Student: The target is a PilT protein-like protein from Mesorhizobium: MSEGPNLLLDTCAMIFVANDSPIDPRASREISEAAYDGRLYLSPMSAWEIGIGVAKGRLNLPLAPLDFVDRFIERMSAKLSAVSPAILIASSNLPGPPHGDPMDRILMASARALDMVLVTRDEPILRYGRNGHLRTLAC

The starting minibinder is: GLSEAELKALVRPAVHATRRAIDELYERGEEAVARIGSGRLRRRAQEELDAAYRKANRDLFFFAKDL

Here is the predicted structure of the unmutated complex.
């Protein structure tokens, strides 16, 4: 049986992990364990964010966006989380409410609905988690 | 020989034990770093410890994944 919660990476966390950029060492340890146990997840919305980031010149990647995402999934044995109509609708009605753009709210709604820990370094999301609305892991 | 599934099942407990050992060494390292009086040396030592811990966890993951 797996020994911990499912982890959902936000887009920034995904990129940091892909690039071996320094992150919080305890978060790095948790991410590695989740990947080994088959508990590491991405949202399809992160693929959208990567695609638009490259198209707008905000991201430079050594691969086409889809190849980058596919390579990450293979390398980390990651899984795609569901983005259902229920999750999308819930993203507009999060308690609190949180500040955040639609992509952040969809990730937060996904993590809540699917019982995952959202891995992020975004302070507004971390604060939302400290208020008890969401489980988070600062990276 | 063993099947891939059988090998992975045999190795899994050792991987988890190795993770625990890495965690214990990191905690001992943090205790040692905390005793350094110089703030500059302490920060540098912490950075090196963190880098080593990240590397150890990453290397274990890729070793275990490829079995």
């Amino acid at each position: 049986m797996s020994e911990g919660p499912n982890l959902l990476l936000d887009t920034c966390a995904m990129i940091f992990v892909a690039n071996d950029s320094p992150i919080d060492p305890r978060a790095s340890r948790e991410i590695s364990e989740a990947a080994y146990d088959g508990r590491l997840y991405l949202s399809p919305m992160s693929a959208w964010e990567i695609g638009i980031g490259v198209a707008k010149g905000r991201l430079n990647l050594p691969l086409a966006p889809l190849d980058f995402v596919d390579r990450f999934i293979e390398r980390m044995s990651a899984k795609l989380s569901a983005v259902s109509p229920a999750i999308l609708i819930a993203s507009s009605n999060l308690p609190g409410p949180p500040h955040g753009d639609p992509m952040d709210r969809i990730l937060m709604a996904s993590a809540r609905a699917l019982d995952m820990v959202l891995v992020t370094r975004d302070e507004p999301i971390l604060r939302y988690g400290r208020n008890g609305h969401l489980r988070t892991l600062a990276c | 020989g063993l099947s891939e599934a059988e090998l992975k099942a045999l190795v899994r407990p050792a991987v988890h034990a190795t993770r625990r050992a890495i965690d214990e060494l990191y905690e001992r390292g943090e205790e040692a770093v905390a005793r350094i009086g110089s703030g500059r040396l302490r920060r540098r030592a912490q950075e090196e410890l963190d880098a080593a811990y990240r590397k150890a966890n990453r290397d274990l993951f890729f070793f275990a994944k490829d079995l």

Where do they meet?

Tutor: Two binder helices lie against the target helix carrying Pro25, Arg29 and Tyr36, and reach a patch around target Arg75. Every structure and binding change here is computed, not measured. Each trial alters the best binder so far, the parent sequence.

Student: Binder Arg54, in helix 2, touches target Pro22 and Ser28 and hydrogen-bonds to Ile23's backbone. True or false: Arg54 to His weakens predicted binding.

Tutor: True. No reliable pose emerges. Histidine may be too short to reach that backbone.

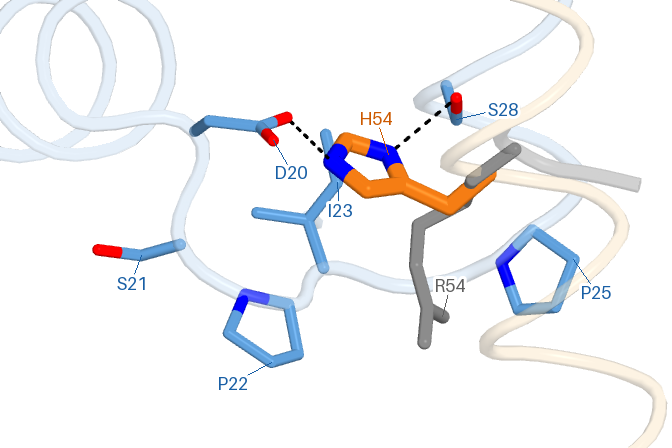
Arg54 to His near target Pro22, Ile23 and Ser28, with the old side chain gray, the new orange and the target blue. Dashes in these pictures mark polar contacts in a single prediction; the discussion ignores those that don't recur across predictions.

Student: Binder Arg12, in helix 1, forms a salt bridge with target Asp37. Is predicted binding up, down or flat after Arg12 to Leu?

Tutor: Down, and the binder's placement becomes uncertain. Leucine cannot pair with a charge, which may matter.

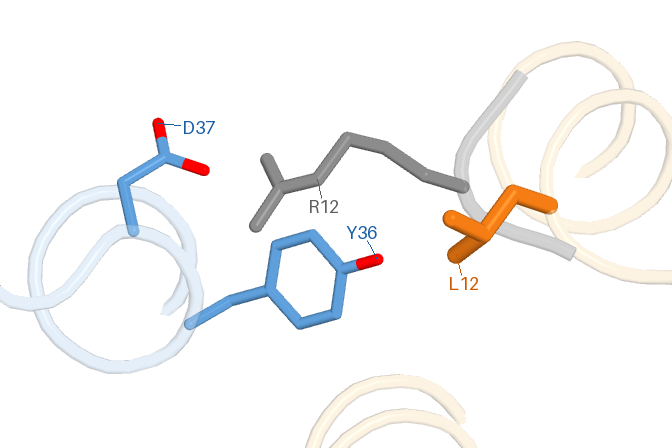
Arg12 to Leu near target Tyr36 and Asp37.

Student: Binder His16 grazes target Glu33, Tyr36 and Asp37, while binder Phe63 has no steady contact. Gain, loss or no change from His16 to Arg with Phe63 to Ile?

Tutor: A large predicted gain, and both enter the parent sequence. Arg16 forms a salt bridge with target Glu3, while Ile63 stays off the interface. The bridge may help, but neither swap is tested alone.

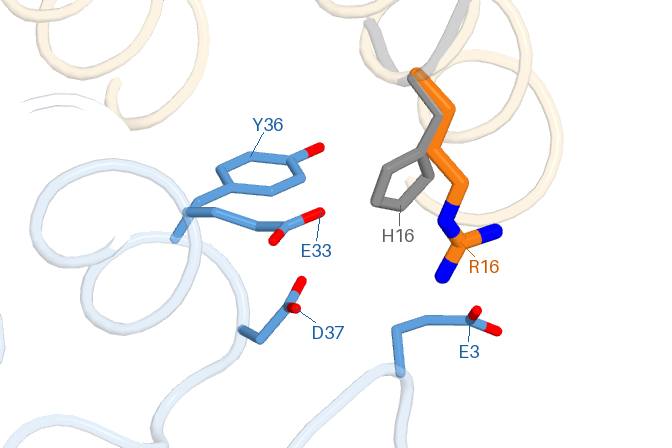
His16 to Arg near target Glu3, Glu33, Tyr36 and Asp37.

Student: Binder Asp50, in helix 2, rests against target Pro25. With Asp50 to Glu, would binding suffer?

Tutor: Yes, predicted binding suffers badly, with no dependable pose. The charge is unchanged, so the extra length probably fits poorly.

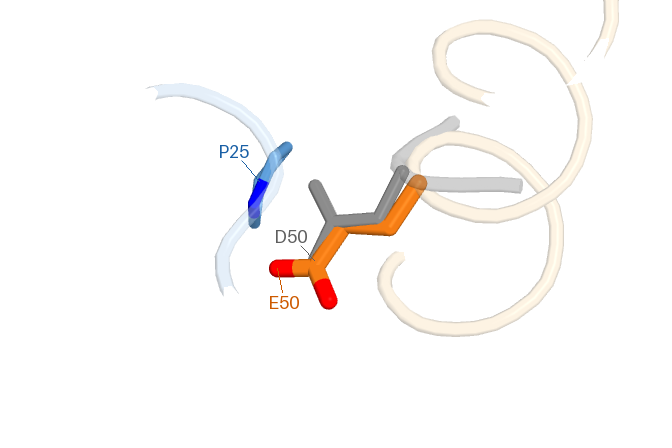
Asp50 to Glu beside target Pro25.

Student: Binder Asp23 pairs with target Arg29, binder Tyr26 touches target Pro25, and binder Lys65 meets target Arg75 and Glu74's backbone. Do Asp23 to Thr, Tyr26 to Glu and Lys65 to Ile favour or disfavour the complex?

Tutor: They strongly disfavour it in the prediction, leaving no clear pose. Losing a salt bridge, ring packing or a hydrogen bond could each contribute.

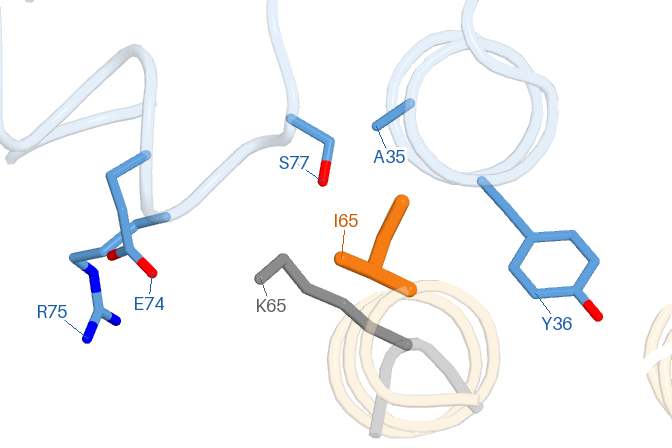
Lys65 to Ile, overlaid on the earlier pose, near target Glu74 and Arg75.

Student: Binder Arg12 now only brushes target Tyr36. True or false: Arg12 to Val lowers predicted binding.

Tutor: True, by a lot. Valine brushes Tyr36 too, so the contacts don't explain it.

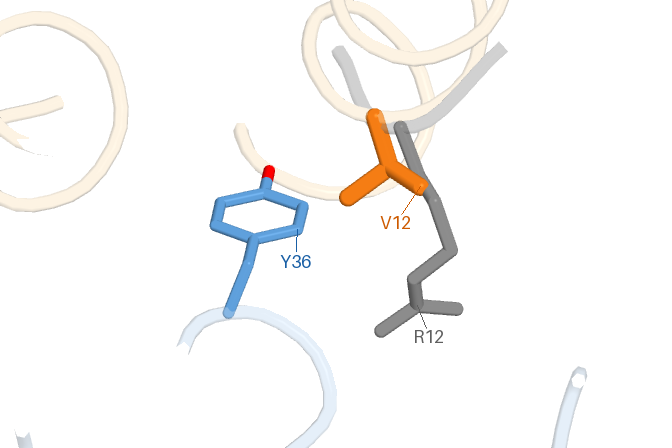
Arg12 to Val beside target Tyr36.

Student: Binder Arg19, in helix 1, bridges to target Glu33 and lies against target Arg29. Up, down or flat after Arg19 to Phe?

Tutor: Predicted binding is up, and Phe19 joins the parent sequence. Its ring covers target Arg29, Ser32, Glu33 and Tyr36. Broader packing and relief from neighbouring positive charges probably outweigh the lost bridge.

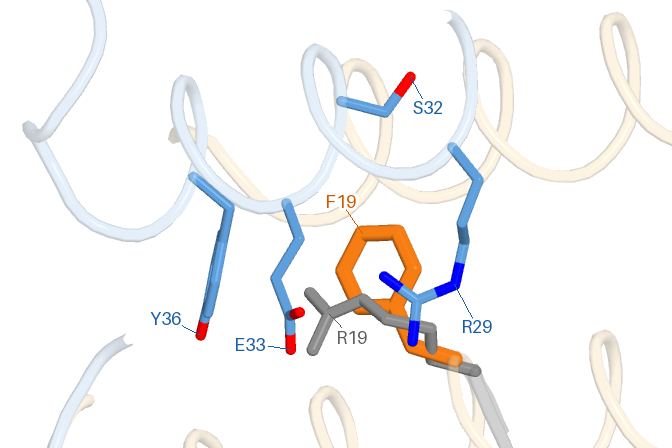
Arg19 to Phe near target Arg29, Ser32, Glu33 and Tyr36.

Student: Alongside that ring, binder Asp23 still pairs with target Arg29, and binder Lys65 skims target Glu74, Arg75 and Ser77. Gain, loss or no change from Phe19 to Trp, Asp23 to Ala and Lys65 to Gly?

Tutor: A large predicted loss. Trp19 keeps the ring's partners, but Ala23 hardly reaches Arg29, Gly65 has no lasting contact, and binder Phe62 leaves target Met76. The missing salt bridge is one plausible cause among several.

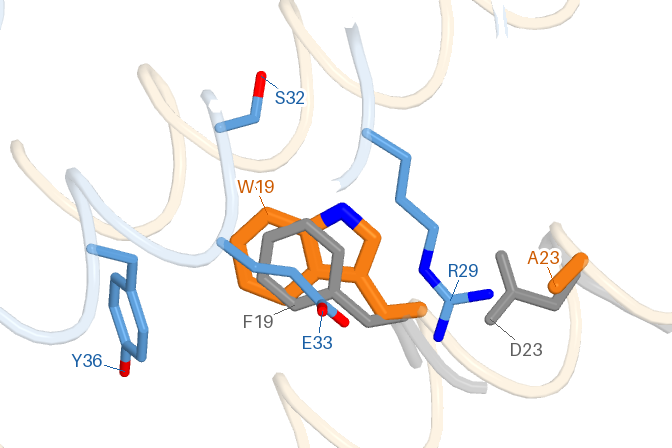
Phe19 to Trp and Asp23 to Ala near target Arg29 and Glu33.

Student: Binder Glu48, in helix 2, has no steady target partner. Would Glu48 to Arg hurt binding?

Tutor: No, predicted binding holds about steady, probably because Arg48 has no partner either. The parent sequence keeps Glu48.

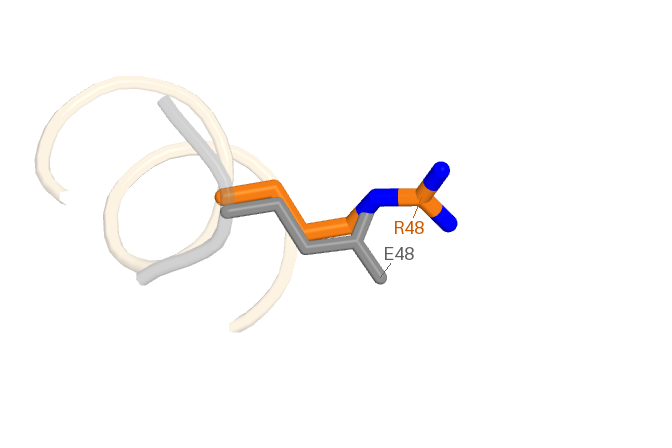
Glu48 to Arg, with no target residue close enough to draw.

Student: Binder Glu4 is off the interface, while binder Phe19 and Asn57 both touch target Arg29. Is the complex favoured or disfavoured by Glu4 to Arg, Phe19 to Arg and Asn57 to His?

Tutor: Disfavoured, as modelled. Arg4 finds no partner, His57 still touches Arg29, and Arg19 regains its bridge to target Glu33. Binder Asp23 loses its packing against Arg29. Renewed repulsion between Arg19 and Arg29 may contribute.

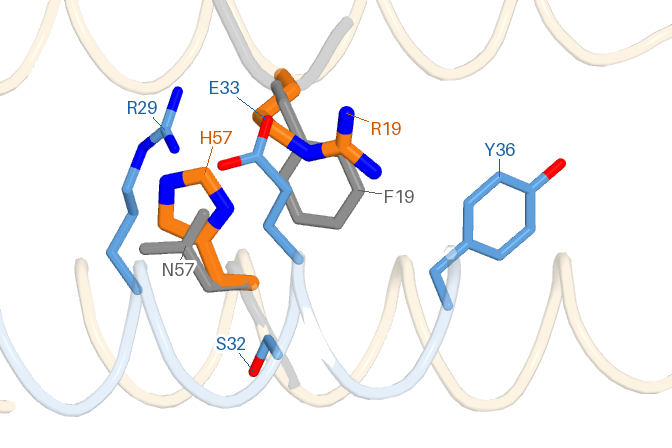
Phe19 to Arg and Asn57 to His near target Arg29 and Glu33.

Student: Binder Tyr53, in helix 2, sits against target Pro25 and Arg29. True or false: Tyr53 to Trp reduces predicted binding.

Tutor: True, sharply, and no convincing pose remains. The bigger ring may not fit there.

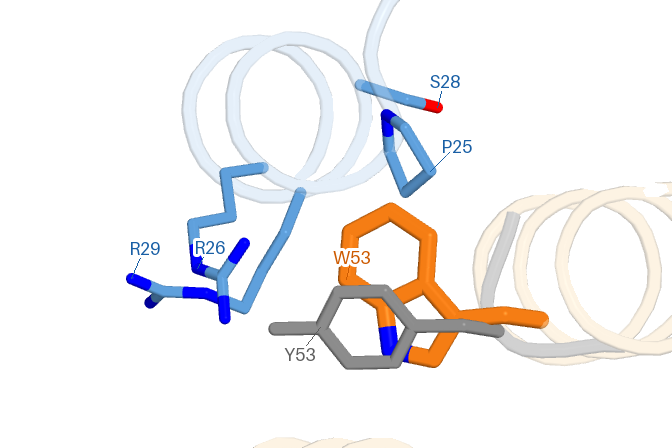
Tyr53 to Trp near target Pro25 and Arg29.

Student: Binder Arg58, in helix 2, leans on target Asp20 and pairs with its charge. Up, down or flat after Arg58 to Lys?

Tutor: Predicted binding is roughly flat. Lysine loses the packing but keeps the salt bridge, suggesting that positive charge suffices. Arg58 stays.

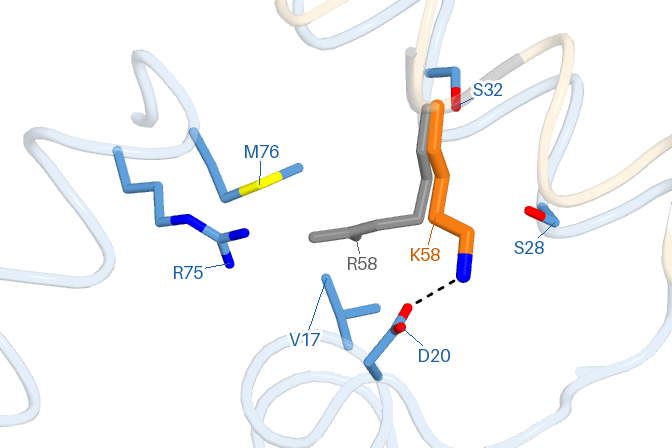
Arg58 to Lys near target Asp20.

Student: Binder Arg16 now bridges to target Asp37, while binder Pro13 and Ala32, also in helix 1, lack steady contacts. Gain, loss or no change from Pro13 to Ala, Arg16 to His and Ala32 to Arg?

Tutor: A predicted gain, and all three are carried forward. His16 touches target Glu33 and Tyr36 and hydrogen-bonds to Asp37, though binder Phe19 leaves Tyr36. Ala13 and Arg32 make no steady contact. Removing proline may stabilise the helix, but no swap is isolated. Histidine's return also cautions against crediting Arg16 for the earlier gain.

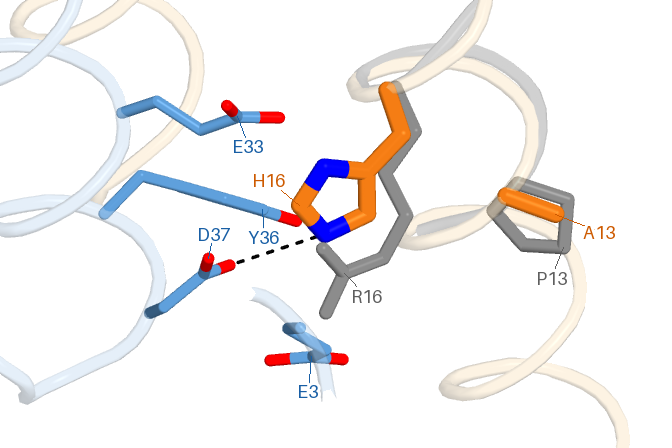
Arg16 to His and Pro13 to Ala, with target Glu33, Tyr36 and Asp37.

Student: Binder Phe61 nestles against target Ala35, Tyr36 and Met76, while binder Ala13 and Ala52 have no steady partners. Do Ala13 to Pro, Ala52 to Leu and Phe61 to His favour or disfavour the complex?

Tutor: The modelled complex is strongly disfavoured, and its pose changes. Neither Pro13 nor His61 holds a contact, and Leu52 just grazes target Asn93. Polar histidine may suit that hydrophobic patch poorly, though the other swaps could share the blame.

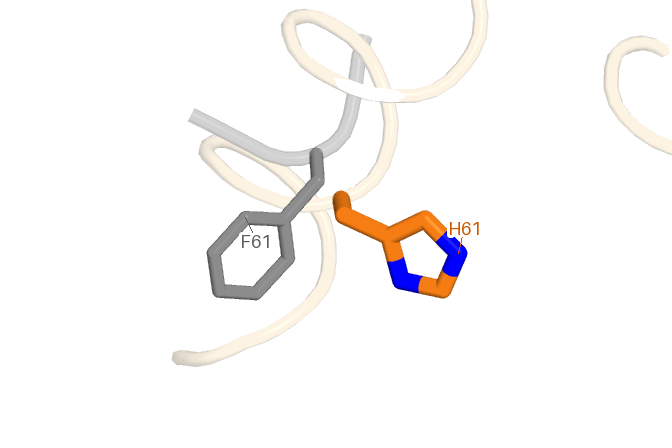
Phe61 to His, with the old binder laid onto the new pose and no target residue close enough to draw.

Student: Binder Arg54 now touches target Pro22, Pro25 and Ser28, and still bonds to Ile23's backbone. Would binding suffer with Arg54 to Tyr?

Tutor: Yes, it is predicted to. Tyr54 keeps Ser28 and hydrogen-bonds to target Asp20, but loses both prolines and the backbone bond. Binder Tyr26 also leaves Pro25. Neither ring tried here seems to replace arginine's flexible reach.

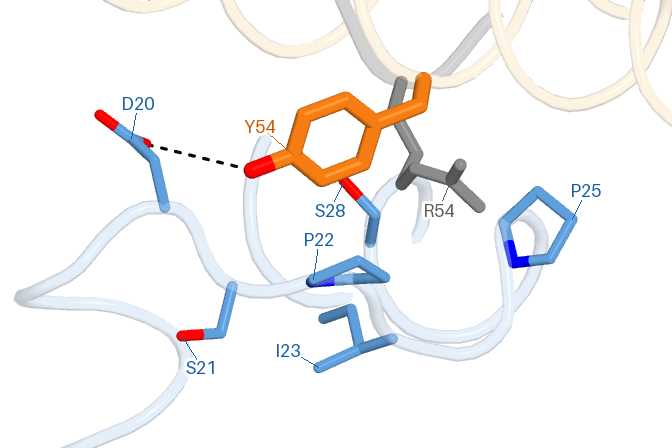
Arg54 to Tyr near target Asp20, Ile23 and Ser28.

Student: Binder Phe19, Asp23 and Asn57 all contact target Arg29. True or false: Phe19 to Asn, Asp23 to Asn and Asn57 to Glu weaken predicted binding.

Tutor: True, greatly, with no trustworthy pose. The new glutamate apparently cannot make up for losing the ring and Asp23's charge, and may itself fit badly.

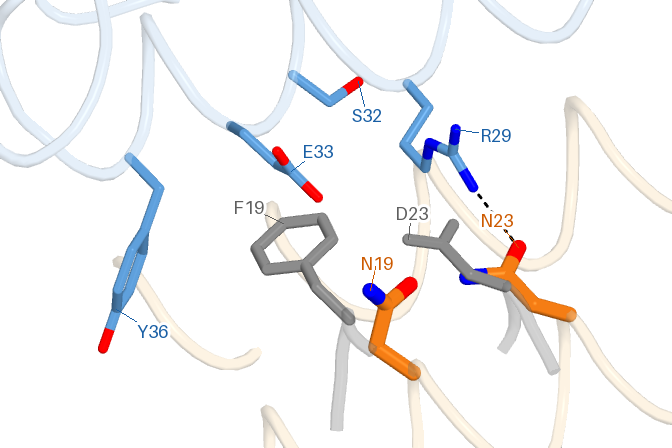
Phe19 to Asn and Asp23 to Asn near target Arg29 and Glu33.

Student: Which design comes out best?

Tutor: The one with Pro13 to Ala, Arg19 to Phe, Ala32 to Arg and Phe63 to Ile, predicted to bind far better than the start: GLSEAELKALVRAAVHATFRAIDELYERGEERVARIGSGRLRRRAQEELDAAYRKANRDLFFIAKDL

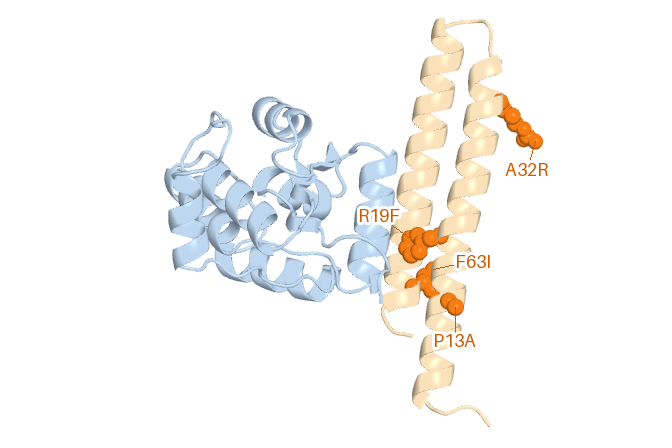
The final complex, with the target pale blue, the binder pale orange and the changed side chains as orange spheres.

Student: So what does this target want from a binder?

Tutor: The predictions favour surrounding target Arg29 with a ring at binder position 19, an acid at 23 and tyrosine at 53. On the binder, they also favour a short acid at 50, arginines at 12 and 54, and probably a positive charge at 58 and a hydrophobic ring at 61. The evidence for 23 and 61 comes from combined swaps.

They argue against positive charge at 19, larger side chains at 50 or 53 beside target Pro25, aliphatic residues at 12, and histidine or tyrosine at 54.